# Sequence edits to a minibinder against a bacterial GlcG/HbpS family protein

The target was a bacterial heme-binding protein of the GlcG/HbpS family.

Target sequence: MTRKSIATASINRESATALIAAALSAAKDIGIPAAVAVVDATGYLRAFERTDDAPFLTVDVAVDKAWSSASFGYPTHVWNDYVSNDPKVAPLAYRPRMVAVGGGYPILEDGKLIGGIGISGGTYQQDQDACVAALTALGFELPA

Starting minibinder sequence: QRRRLSRNARSLIRYLLRQIRDDDNGGDDEEPQEFMKALEKIAKKIAKRDDDDDDDDDELESLYRRAIRLFLAFLRYRRRNQRNEPRV

Predicted starting complex, target first:
């Protein structure tokens, strides 16, 4: 009989906390306020931090950017491209919690999805850059 | 460790080359072309070392750190040339 299950893995606490710190450092260097969220491979919040100057809307946006990118393994700017350029895909942007705006990245280990990171507080490009800087600082690979 | 470091360096360089192409508006500014040229040199050196059996990890790490420095320099360039956009 073949197996009826697969193994999955999620980012651990120490790595998630370190990623939050790296993202906050990147946001400071870029000069933006930030809410930073890390979700596990099942989309549940693993770690979160918010600068004093980040407006409260950024909280849910950061969490949902992390969730959106972890769900399919795509950065949220890739989702932005899909929904902006394909009318057959555009309705997906109306799903609750879907955030098709740059600033969300899947977290990968050895090519496997272990979670997602989301940053809100700057422009979409600044949020995206902070994600990449944080992932790079901790030795995570970027998606293809 | 060596394989992971090589993967991380290649993925960062691939990402940066795409970002720089997206910002390049027909070559009125030479700075994006200089970033691309420097990154392509690093990518070639990493590819050559992946084929070579003996290479020390110190040079691979040095190449990766050079790519990170170019990334940070590109972010400073992008910030200087940033248009007003809404925060999200």

However plausible they appear, all structures and binding effects described here are predictions, and none was measured.

(1) The first mutant, R79V, replaced an arginine in the binder's third helix that hydrogen-bonded to the backbone of target Asp29 and Ile30. The calculation was indifferent to the edit, and the starting design remained the running best. Valine gave up the hydrogen bonds and rested against target Ile30, so nonpolar contact may have compensated for their loss.

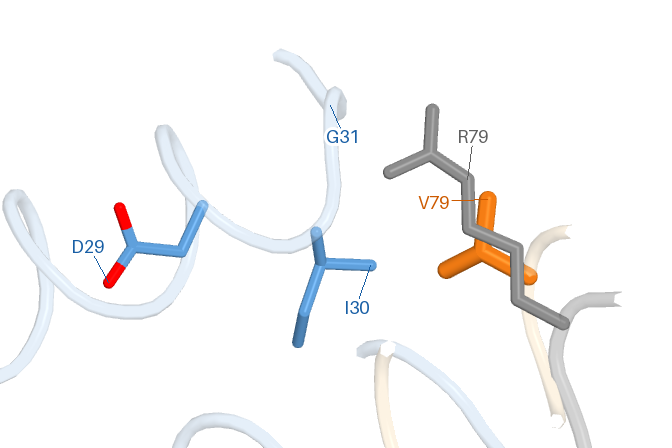
The R79V edit beside target Asp29, Ile30 and Gly31, with the old side chain in gray, the new one in orange and target residues in blue. These views use one predicted model apiece and draw its polar contacts as dashes; the text follows the consensus of the predictions, so the two can differ.

(2) L72R altered a third-helix leucine that had no lasting contact with the target. This mutant was superior by the score and became the running best. The arginine formed a salt bridge with target Asp29, hydrogen-bonded to the side chain and backbone of Ser25, and lay against Ala26. Its length and positive charge probably let it engage a polar patch that leucine could not use.

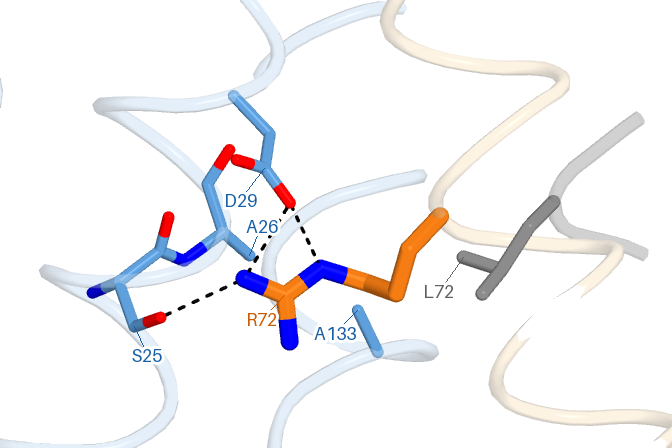
The L72R edit with target Ser25, Ala26, Asp29 and Ala133.

(3) One helical turn earlier, I68N replaced an isoleucine that leaned on target Thr136. The edit was predicted to be advantageous and was carried forward. Asparagine preserved the contact and added a hydrogen bond to the threonine, while binder Tyr64 came to touch target Gly139. A polar partner appeared to suit this hydroxyl-bearing residue better than a purely hydrocarbon one.

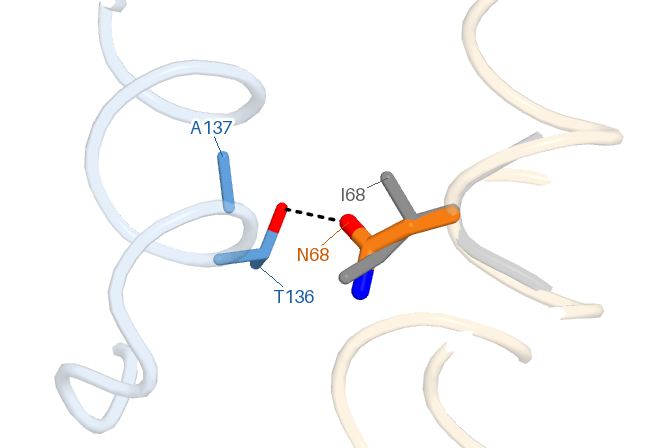
The I68N edit with target Thr136 and Ala137.

(4) R72Y exchanged the binder arginine that engaged target Ser25, Ala26 and Asp29. The calculation strongly disfavored the mutant, and Arg72 was retained. Tyrosine lay against target Ala133 instead, leaving the salt bridge and hydrogen bonds unreplaced, and binder Tyr64 and Asn68 lost close contact with target Thr136. The neutral ring apparently could not serve the polar patch and may also have unsettled its neighbors.

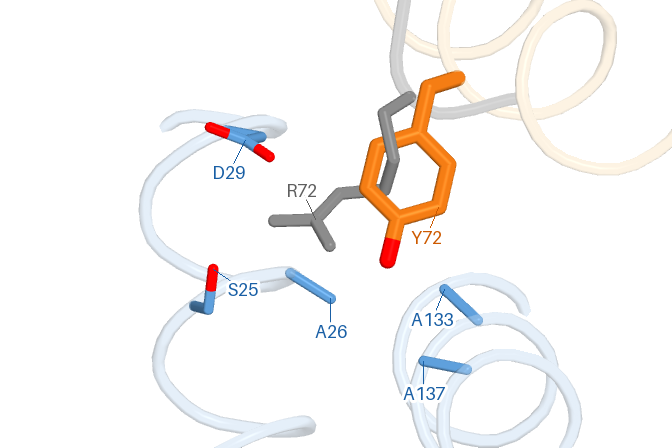
The R72Y edit with target Ser25, Ala26, Asp29, Ala133 and Ala137.

(5) N8D/S11A/R79T involved both the first and third helices. Binder Asn8 had hydrogen-bonded to the backbone of target Gly139 and touched Glu141, while binder Ser11 had touched target Leu142. Binder Arg79 by then met the target at Ile30, Gly31 and the backbone of Lys28. The combination was inferior by the score and was discarded. Asp8 lost the backbone hydrogen bond and placed a negative charge beside target Glu141, Ala11 kept its contact, and Thr79 hydrogen-bonded to the backbone of target Ile30. Binder Arg72 also lost its bonds to target Ser25. Charge repulsion was a plausible contributor, but no edit was tested separately.

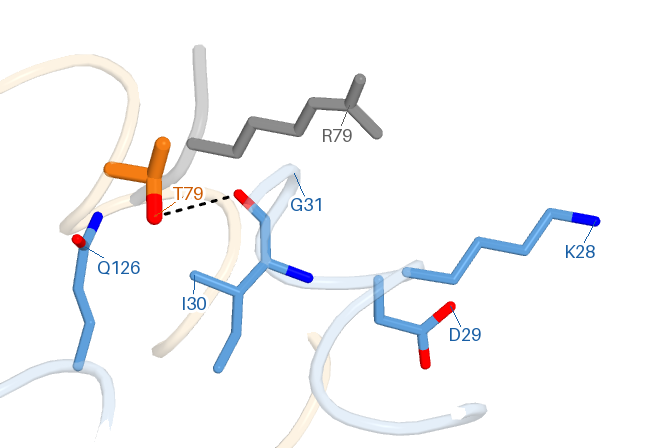
The R79T edit with target Lys28, Asp29, Ile30, Gly31 and Gln126.

(6) In F71M, methionine replaced a third-helix phenylalanine that covered target Val132 and Ala133. The edit was predicted to be damaging and was not kept. Methionine touched the same residues and also target Asp129, while binder Arg79 lost its hydrogen bond to target Lys28. A rigid ring may have fitted this nonpolar surface better in this design, although the contacts offered no clear explanation.

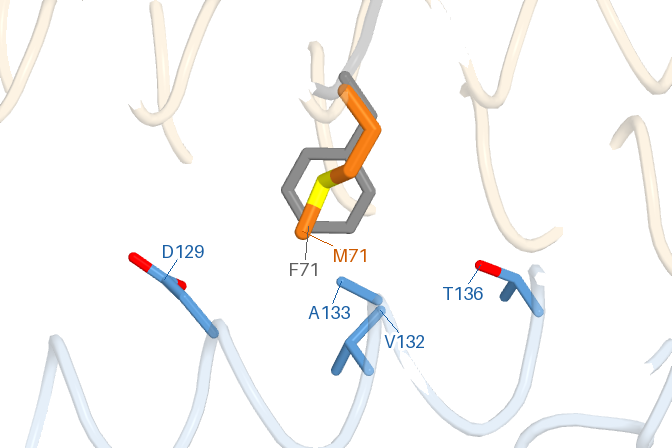
The F71M edit with target Asp129, Val132, Ala133 and Thr136.

(7) R2F changed an arginine near the binder's amino terminus that did not engage the target. The score was essentially unchanged, and the running best stood. Phenylalanine likewise found no partner, presumably because the position lay outside the interface.

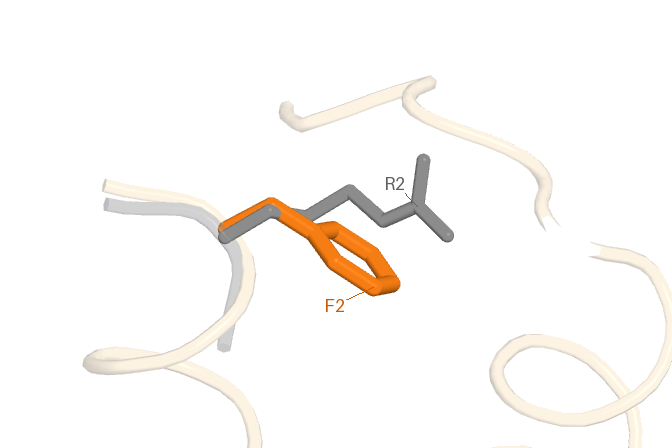
The R2F edit, with no target residue near enough to be drawn.

(8) Q19R/G26E modified the first helix, where Gln19 hydrogen-bonded to target Gln125 and Gly26 made no persistent contact. The calculation favored the pair, and both edits entered the running best. Arg19 lay along target Gln125 and Asp129 and formed a salt bridge with the latter, while binder Arg78 lost its own bridge to that aspartate. Binder Tyr15 exchanged a hydrogen bond with target Gln128 for one with Gln125. The new charge pair was a likely source of the gain, though Glu26, which stayed clear of the target, might have helped by replacing a glycine within a helix.

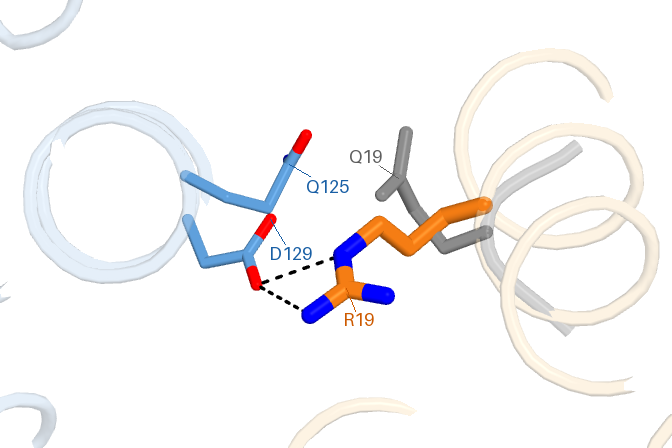
The Q19R edit with target Gln125 and Asp129.

(9) K45A shortened a second-helix lysine that had no regular partner on the target. It was predicted to be tolerated but brought no gain, and was not adopted. Alanine also made no contact, consistent with a position that contributed little to recognition.

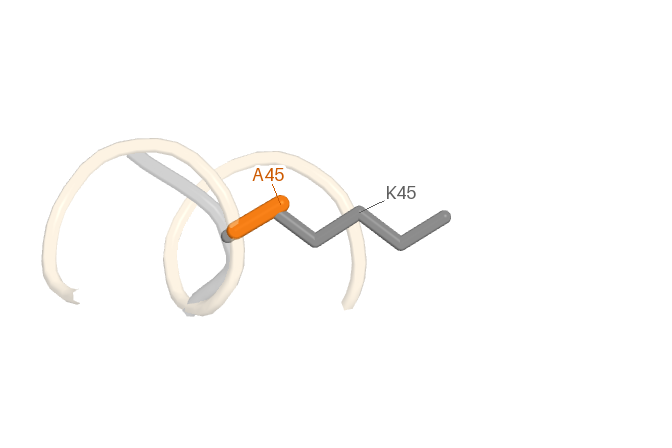
The K45A edit, with no target residue within drawing range.

(10) R79K substituted the binder arginine that hydrogen-bonded to the backbone of target Lys28 and touched Ile30 and Gly31. The score did not separate the mutant from the running best, which kept its arginine. Lysine reproduced these interactions, probably because it too carries a hydrogen-bond donor on a long aliphatic stem.

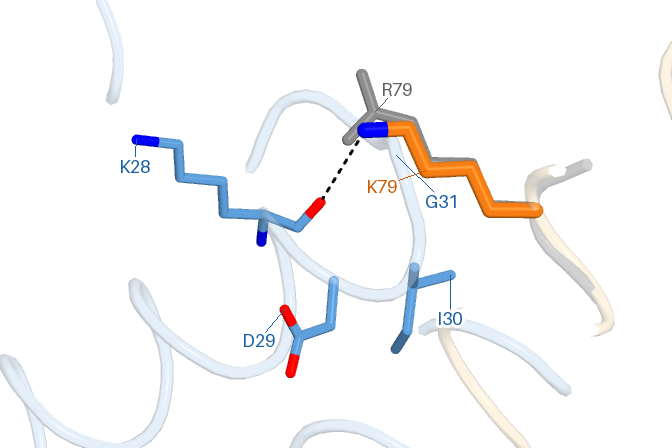
The R79K edit with target Lys28, Asp29, Ile30 and Gly31.

(11) R19Y/P86T replaced the binder arginine paired with target Asp129, together with a proline in the binder's tail that only grazed target Thr123. This mutant was far inferior by the score and was rejected. Tyr19 still touched target Gln125 and Asp129, but offered the aspartate a neutral hydrogen bond in place of a salt bridge. Thr86 remained peripheral. Loss of the charge pair was a reasonable explanation, although removing proline could also have loosened the tail.

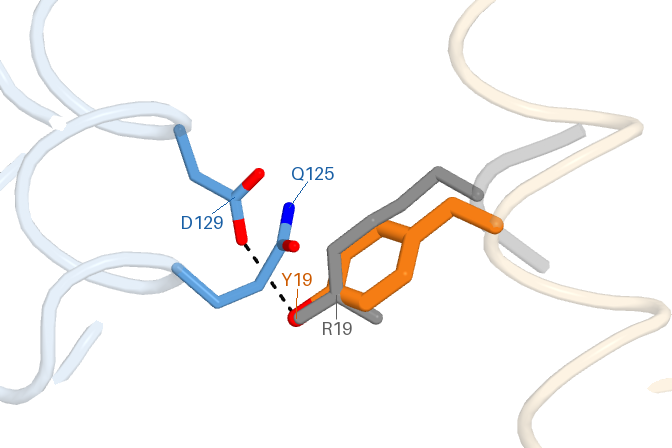
The R19Y edit with target Gln125 and Asp129.

(12) D28P/F71M/E85G altered a binder loop aspartate with no target contact, the phenylalanine over target Asp129, Val132 and Ala133, and a tail glutamate resting on target Thr123. Together the edits were predicted to be neutral, and none was kept. Pro28 made no contact, Met71 met the same residues as phenylalanine, and Gly85 scarcely reached the threonine. Binder Tyr64, Asn68 and Arg87 gained contacts with target Gly139, Ala137 and Pro33, respectively. Since F71M alone had been disfavored, the accompanying edits or the newer background may have offset its cost.

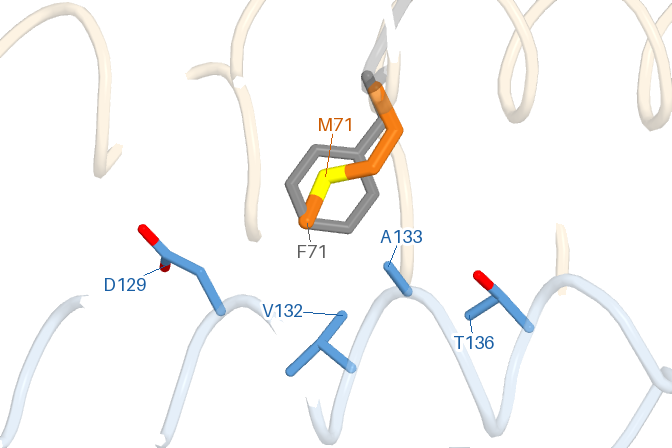
The F71M edit with target Asp129, Val132, Ala133 and Thr136.

(13) N68A/R72S/R87Q replaced the binder asparagine bonded to target Thr136, the arginine engaging target Ser25, Ala26 and Asp29, and a tail arginine adjoining target Gly122. The predicted damage was large, and the running best was unchanged. Ala68 lost its hold on the target and Ser72 only brushed Asp29, whereas Gln87 maintained its contact. The shortened side chains at 68 and 72 probably accounted for much of the loss, as both positions had earlier gained from polar interactions, but their shares could not be separated.

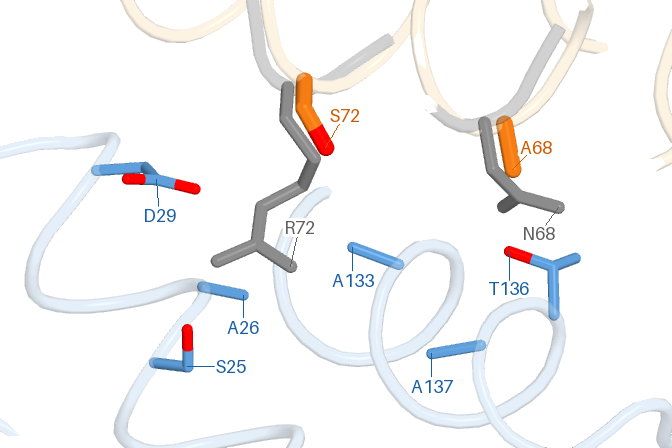
The R72S and N68A edits with target Ser25, Ala26, Asp29, Ala133, Thr136 and Ala137.

(14) L12A truncated a first-helix leucine in contact with target Thr136. It was disfavored by the calculation, so leucine stayed. Alanine touched target Leu142 instead, and binder Tyr15 lost its hydrogen bonds to target Gln125 and Asp129 while gaining one to Tyr105. The leucine's bulk may therefore have held the first helix in a favorable position.

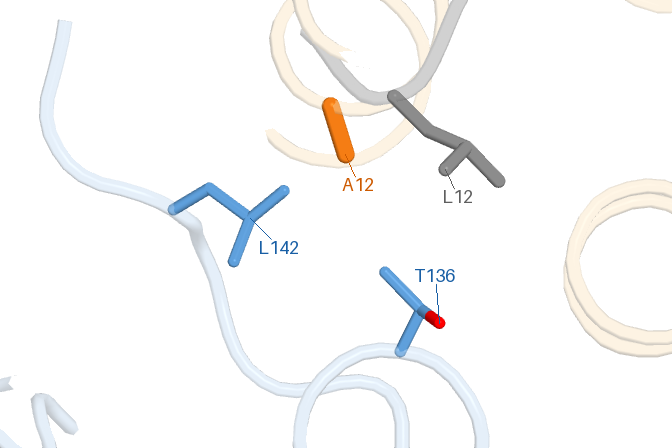
The L12A edit with target Thr136 and Leu142.

(15) D23A/A47K/R83K changed residues in the binder's first helix, second helix and tail, none of which maintained contact with the target. The mutant proved superior by the score and became the running best. The new residues also stayed clear of the target, so contacts did not explain the gain. Greater helix stability or a more positive overall charge might have contributed.

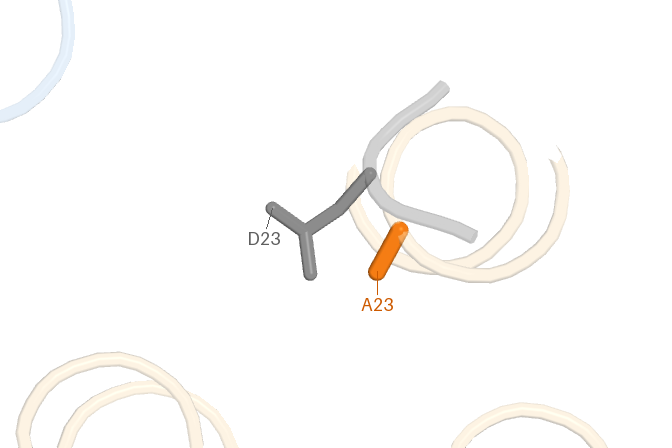
The D23A edit, with no target residue close enough to show.

(16) R18E/K44R/R79K combined edits at noncontacting positions in the first and second helices with replacement of the binder arginine beside target Lys28, Ile30 and Gly31. The calculation registered no real difference, and the mutant was set aside. Glu18 and Arg44 made no contacts, while Lys79 still touched target Ile30 and Gly31 without bonding to the backbone of Lys28. That hydrogen bond thus seemed dispensable.

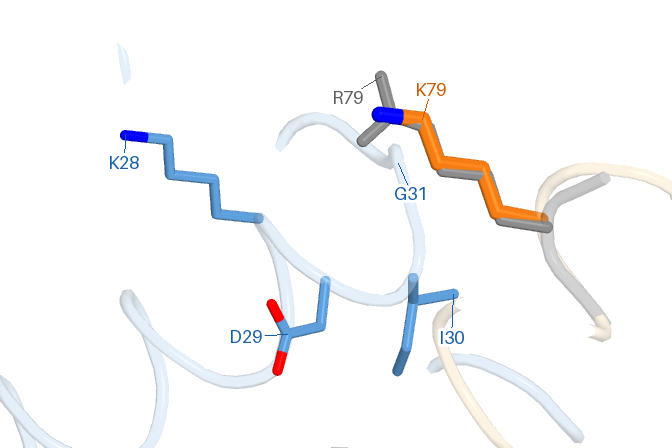
The R79K edit with target Lys28, Asp29, Ile30 and Gly31.

(17) L5V/R79K/E85G replaced a first-helix leucine without a target partner, the same Arg79, and the tail glutamate, which by then only skimmed target Thr123. These edits were predicted to be tolerated, without displacing the running best. Val5 remained out of contact, Lys79 stayed against target Ile30 and Gly31, and Gly85 was marginal. A new salt bridge from binder Arg7 to target Glu141 and a hydrogen bond from binder Gln82 to target Gln126 brought no net gain, suggesting that these peripheral interactions carried little weight.

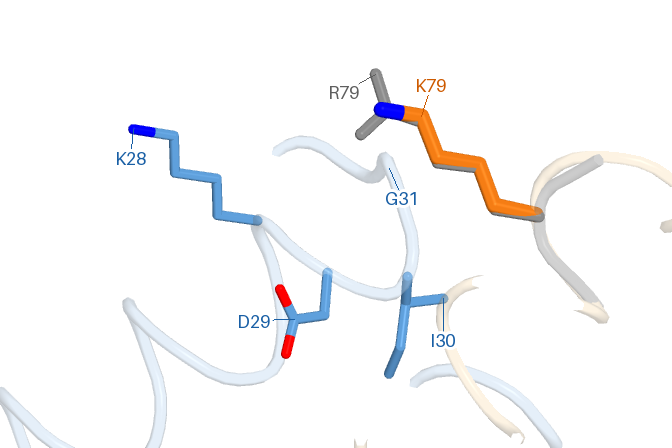
The R79K edit shown among target Lys28, Asp29, Ile30 and Gly31.

(18) R79K was next made alone in the updated running best, where the arginine still met target Lys28, Ile30 and Gly31. The mutant was equivalent by the score, and arginine was retained. Lysine touched target Ile30 and Gly31 but lacked the backbone hydrogen bond. With the earlier valine result, this suggested that contact with Ile30 was sufficient here.

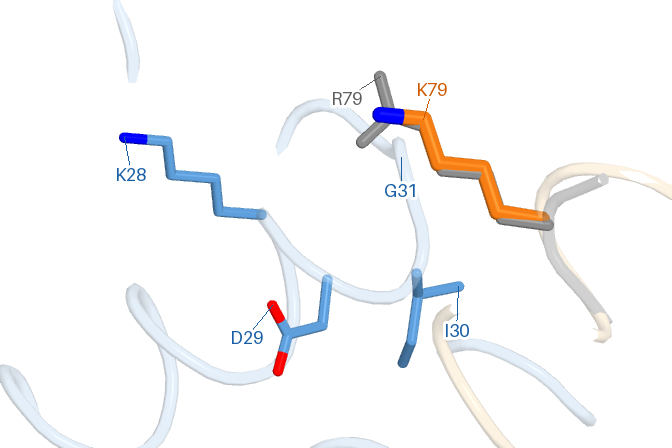
The R79K edit next to target Lys28, Asp29, Ile30 and Gly31.

(19) R19N replaced the first-helix arginine that lay along target Gln125 and formed a salt bridge with Asp129. The calculation disfavored it, and it was not carried forward. Asparagine hardly reached either residue, and binder Tyr15 lost its hydrogen bond to target Gln125. This single edit supported the inference, drawn from the glutamine and tyrosine variants, that position 19 benefited from length and positive charge together.

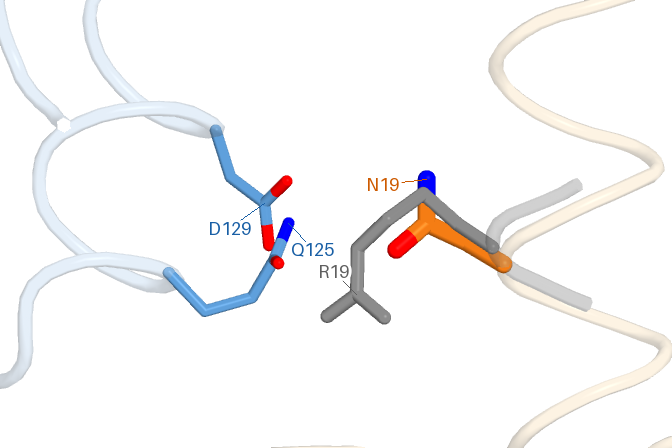
The R19N edit with target Gln125 and Asp129.

The best design overall was mutant 15, which carried Q19R/D23A/G26E/A47K/I68N/L72R/R83K. It was far superior to the starting design by the score, and its interface was predicted with confidence.

Final minibinder sequence: QRRRLSRNARSLIRYLLRRIRDADNEGDDEEPQEFMKALEKIAKKIKKRDDDDDDDDDELESLYRRANRLFRAFLRYRRRNQKNEPRV

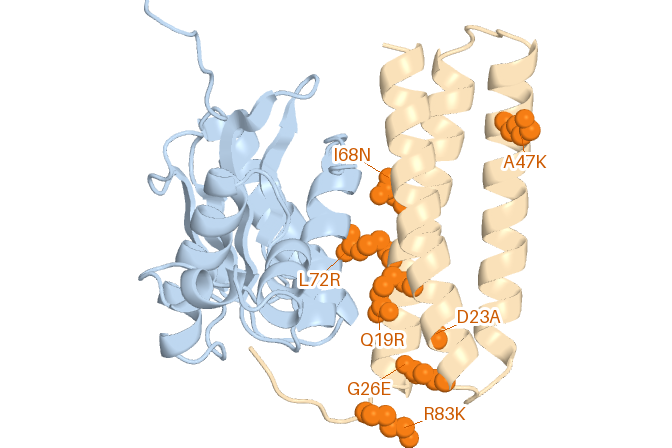
The final complex, with the target in pale blue, the binder in pale orange and side chains differing from the start as orange spheres.

For this target, the predictions favored long, positively charged side chains directed at its helical aspartates: binder Arg72 at target Asp29 and neighboring Ser25, and binder Arg19 at target Asp129. Around target Thr136 they favored a hydrogen-bonding asparagine at binder position 68 and a bulky leucine at 12. Over target Val132 and Ala133, phenylalanine at binder position 71 was preferred to methionine, though not in every setting. The modelled interface also included binder Tyr15 at target Gln125 and Asp129, binder Arg76 at target Asp29, and binder Val88 at target Gly122 and Tyr124, but these positions were never varied.

Binder position 79 accepted arginine, lysine or valine against target Ile30, and edits away from the interface were mostly neutral. The predictions argued against short or aromatic neutral residues at 19 and 72, against alanine at 12 and, on evidence from combined edits only, against alanine at 68 or an acidic residue at 8 beside target Glu141.